The target is a DUF3846 domain-containing protein from Anaerotruncus colihominis.

Target sequence: MKMRILKVEPGQAPYVKDIPNTLESIQEEVGGGFFEQLYVGNGIILCCNDEGKLNGMEPNRRFDNDIIFGPFFLVGDSGFGDFISLTDKQLARGMEAFVALGQSTGN

Starting binder sequence: PRHRLYIRAKHVEKFKRFLKENGVKVISVEYFEDRGRDRAAVLVEAKDEEIVFKVFDFVRENLK

All structures here are computed rather than measured, so every effect on binding should be read as a prediction.

## Trial 1: R37Y

R37Y greatly underperforms the template, meaning the best design so far, in silico. R37, on the binder's third strand, forms a salt bridge with target E51. Tyrosine cannot supply that charge, which may explain why the variant finds no reliable pose.

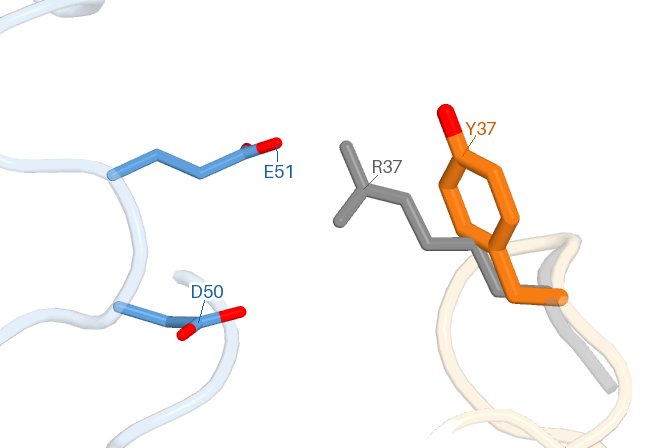
R37Y near target D50 and E51, overlaid on the earlier pose, with the old side chain gray, the new one orange and target residues blue. Each close-up shows one of several predicted models, with close polar atoms joined by dashes; a bond that most other predictions lack is treated as absent in the text.

## Trial 2: R2S and R35Y

Together, R2S and R35Y are predicted to impair binding severely. Binder R2, on the first strand, pairs its backbone with target G79 and G81 and rests against F80, while loop residue R35 lies against target Q27 and G33. The variant's placement is uncertain. Serine may offer too little surface, or tyrosine may fit the loop poorly.

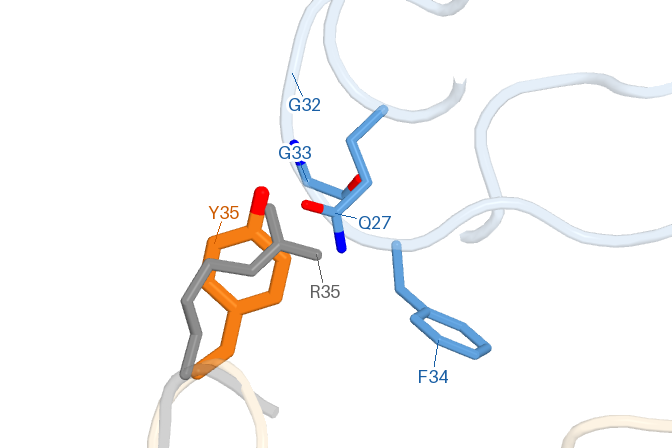
R35Y beside target Q27, G33 and F34, overlaid on the earlier pose.

## Trial 3: Y6S and R8H

This pair of first-strand swaps ranks far worse. Binder Y6 leans on target F35, whereas R8 only grazes target E51. No dependable pose emerges. Losing the aromatic ring is a plausible cause, though histidine also gives up most of the positive charge near an acidic residue.

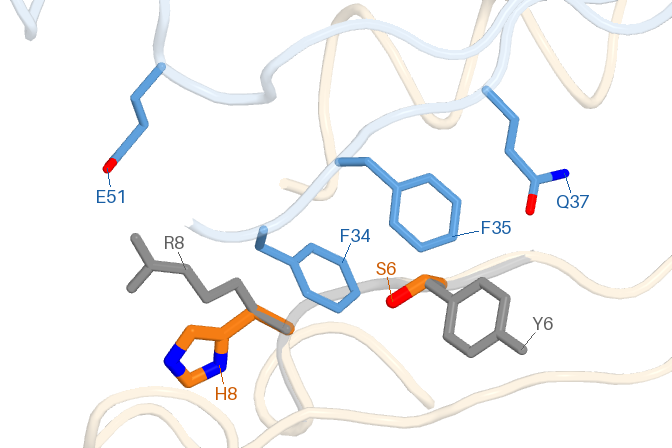
Y6S and R8H with target F34, F35, Q37 and E51, overlaid on the earlier pose.

## Trial 4: F56W

F56W is predicted to be harmful. From the binder's second helix, F56 lies across the target strand at Q37, L38 and Y39. With tryptophan the complex cannot be placed confidently, suggesting that the larger ring system does not fit here.

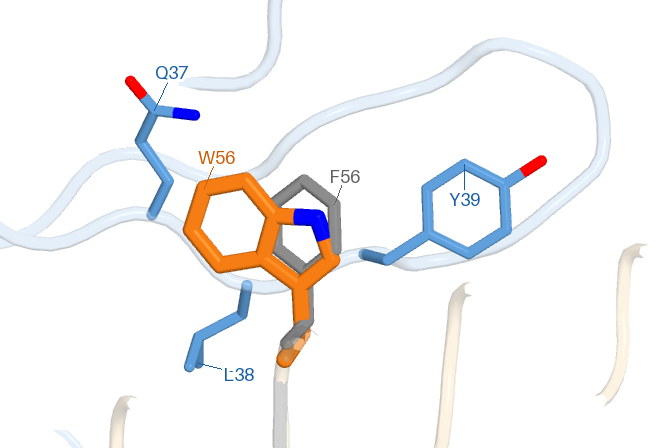
F56W against target Q37, L38 and Y39, overlaid on the earlier pose.

## Trial 5: R39L and K64R

Combining R39L with K64R is expected to reduce affinity. Binder R39, on the third strand, contacts target F34. The binder's terminal K64 forms a salt bridge with target E36, touches D50 and hydrogen-bonds to its backbone. Leucine removes a charge and arginine reshapes one, but without a trustworthy pose their effects remain unclear.

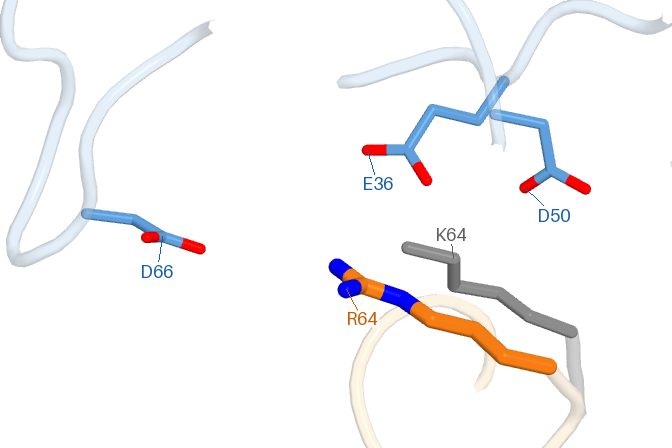
K64R among target E36, D50 and D66, overlaid on the earlier pose.

## Trial 6: R2K and R8K

With R2K and R8K, the design underperforms in silico. Both swaps preserve charge, at the binder's contact with the target's G79–G81 loop and its glancing approach to E51, yet the pose becomes uncertain. Arginine's longer reach or flat guanidinium group may matter at either site.

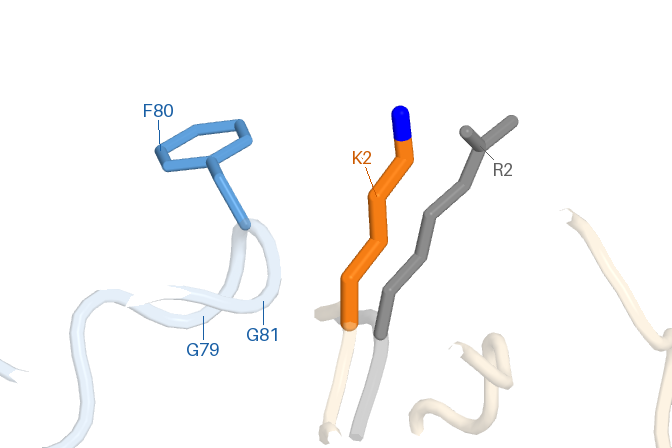
R2K beside target G79, F80 and G81.

## Trial 7: R2K and R37E

R2K with R37E ranks much worse and yields no convincing pose. Binder position 37 trades its salt bridge with target E51 for a potentially repulsive charge. This fits the R37Y result, although R2K may contribute by altering the packing against target F80.

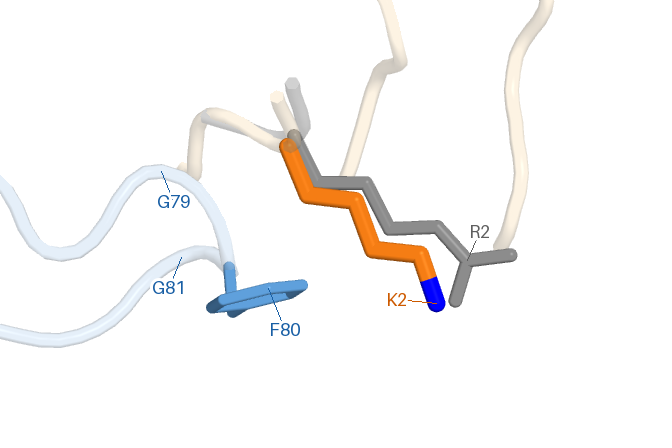
R2K with target G79, F80 and G81, overlaid on the earlier pose.

## Trial 8: E49Y

E49Y is predicted to improve binding greatly and becomes the template. Both residues, on the binder's second helix, rest against target Y39. Tyrosine probably offers that ring a better aromatic partner while removing a negative charge from beside an acidic target. The gain comes despite binder P1 and K64 losing their packing against target G79 and D50, respectively.

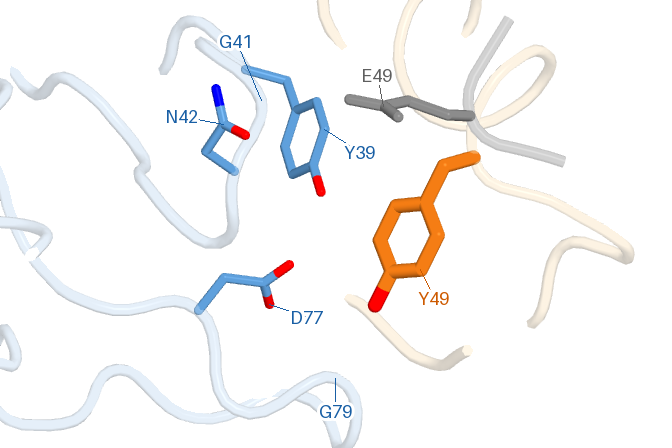
E49Y with target Y39, G41, N42, D77 and G79.

## Trial 9: P1M

P1M ranks worse. At the binder's N-terminus, proline and methionine alike merely brush target G79, and binder Y6 even gains a backbone hydrogen bond to target Q37. The contacts do not explain the decline.

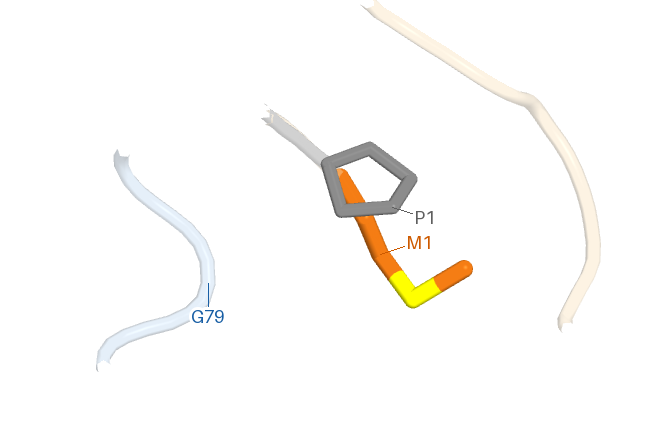
P1M near target G79.

## Trial 10: H3A and V52T

H3A plus V52T is expected to reduce affinity sharply. Binder H3, on the first strand, touches and hydrogen-bonds to target D77, while V52, on the second helix, meets target Y39. Neither replacement keeps a steady contact. The pose shifts, separating binder F53 from target V40 and binder F56 from target I45, and binder K64 loses its hydrogen bond to target D50. Either the smaller alanine or the more polar threonine could be responsible.

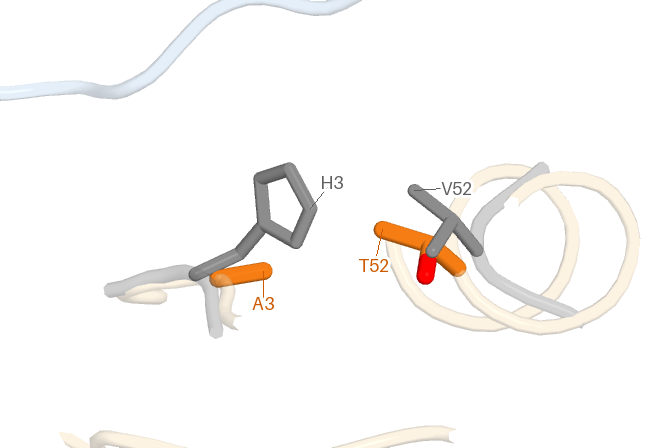
H3A and V52T, with the old binder overlaid on the new pose and no target residue close enough to draw.

## Trial 11: H3E and F53K

H3E with F53K outperforms the template in silico, and both swaps are carried forward. On the second helix, K53 gives up phenylalanine's contact with target V40 but stays against Y39 and forms a salt bridge with target D64. Binder R60 also reaches D64, and binder Y6 gains a backbone hydrogen bond to target Q37.

Binder E3, meanwhile, replaces a hydrogen bond to target D77 with a clash of like charges. Lysine therefore looks the likelier source of the gain, but neither swap is tested alone.

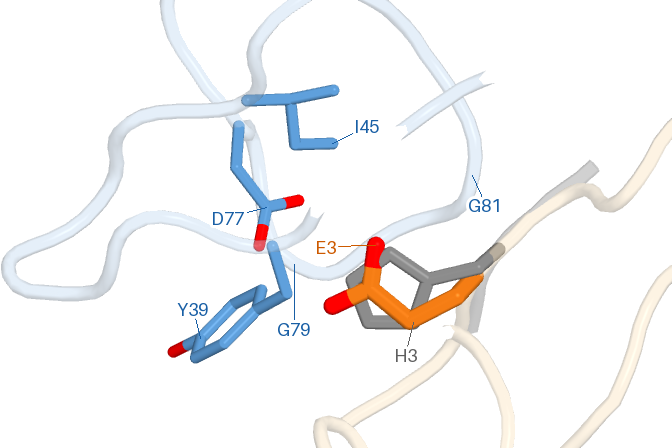
H3E with target Y39, I45, D77, G79 and G81.

## Trial 12: R39F

R39F is predicted to be harmless but no real help, so the template stays. Like arginine, phenylalanine at this binder position sits against target F34. A positive charge appears dispensable here, at least when an aromatic ring replaces it.

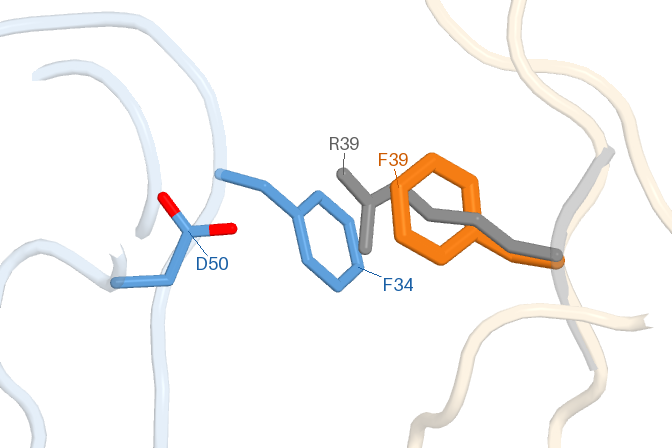
R39F beside target F34 and D50.

## Trial 13: D57E

D57E ranks about level with the template and is not kept. Lengthening this second-helix side chain leaves a negative charge near target D64. Elsewhere, gains and losses may cancel: binder R60 picks up a salt bridge with target E36, for example, while binder V52 leaves target Y39 and the backbone bonds to target F80 and Q37 disappear.

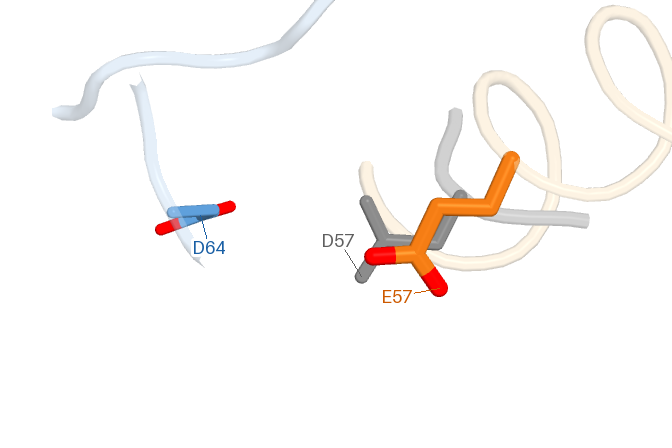
D57E near target D64.

## Trial 14: R39M and Y49E

R39M and Y49E together are predicted to be very harmful. Binder M39 still touches target F34, while E49 hydrogen-bonds to target Y39 in place of tyrosine's packing. Binder R2 loses its backbone bond to target F80, and binder Y6 its contacts with target L23 and Q37. Undoing the helpful E49Y probably accounts for much of the drop, though methionine may share in it.

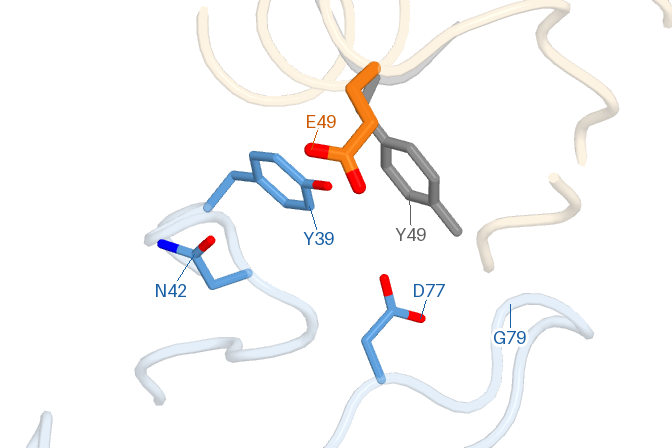
Y49E with target Y39, N42, D77 and G79.

## Trial 15: E3M and R39L

The design with E3M and R39L underperforms by a wide margin in silico. Binder M3 replaces the repulsion at target D77 with packing, L39 stays against target F34, and binder R37 gains a salt bridge with target D50. However, binder R2, D34 and R35 lose contacts with target F80, F34 and G33, respectively. R39L also appears in the poorer design of trial 5, making it a suspect, but it is never isolated.

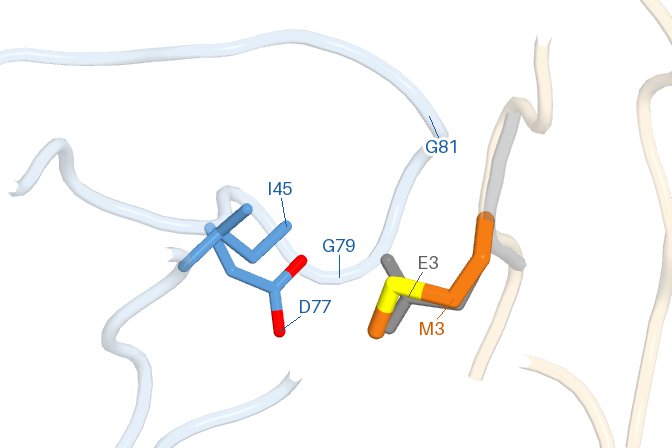
E3M with target I45, D77, G79 and G81.

## Trial 16: D34N and R35S

D34N with R35S is expected to enhance affinity, and both swaps enter the template. On the binder's second strand, N34 keeps aspartate's hydrogen bond to target Q27 and its packing against F34 while shedding a negative charge. In the adjoining loop, S35 stays against target G33 and adds hydrogen bonds to that backbone and to Q27. Compact, neutral polar groups seem to suit this spot, though the credit cannot be divided.

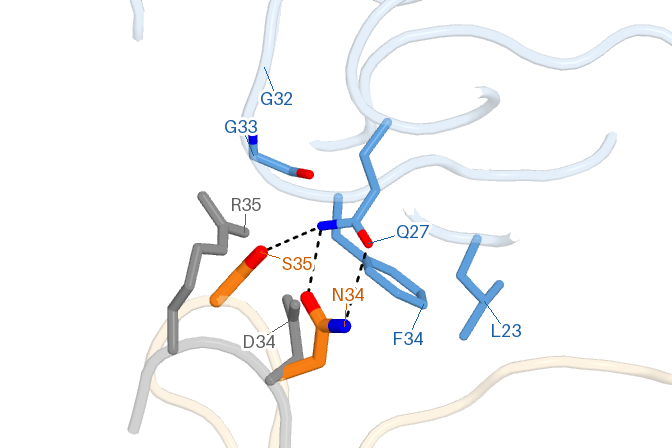
R35S and D34N with target L23, Q27, G32, G33 and F34.

## The resulting design

The best design overall comes from trial 16 and carries H3E, D34N, R35S, E49Y and F53K. It ranks far better than the start, with a confidently predicted interface.

Final binder sequence: PRERLYIRAKHVEKFKRFLKENGVKVISVEYFENSGRDRAAVLVEAKDYEIVKKVFDFVRENLK

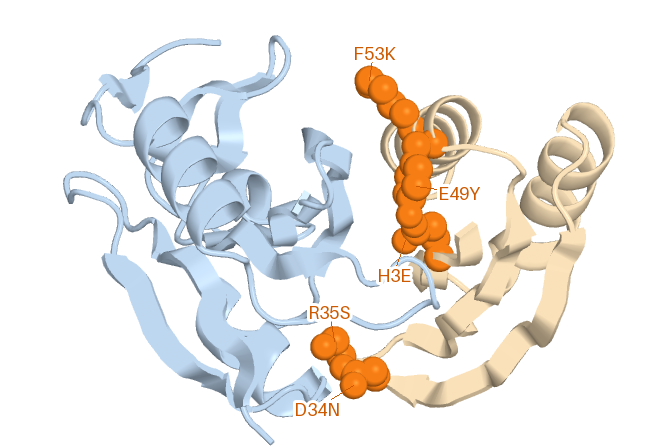
The whole final complex, with the target pale blue, the binder pale orange and side chains that differ from the start as orange spheres.

## What this target wants

The predictions most clearly favor tyrosine at binder position 49, against target Y39. Binder V52, K53 and F56 surround the same ring, with F56 also reaching target Q37 and I45. Glutamate at 49 and tryptophan at 56 are disfavored.

On the binder's first strand, the models favor retaining R2, R4 and Y6, whose backbones bond to the target's G79–G81 loop and Q37. Binder Y6 and F32 provide aromatic cover for target L23 and F34. Nearby, small polar residues at binder positions 34 and 35 suit target Q27 and G33. Binder position 39 tolerates arginine or phenylalanine, whereas leucine and methionine appear only in poorer combinations.

Positive side chains complement the target's acids: in the final model, binder R4 pairs with target D82, R39 with D50, R60 with D66 and K64 with E36. The K53 bridge to target D64 does not persist there, so it is a less certain anchor. Binder E3 and D57 remain near like charges, with no demonstrated benefit of their own.

The predictions argue against replacing binder P1 with methionine or R37 with tyrosine, even though neither position is a main contact in the final model. They also call for caution in changing binder R2, Y6, R8, V52 or K64, each altered only in paired swaps that rank worse.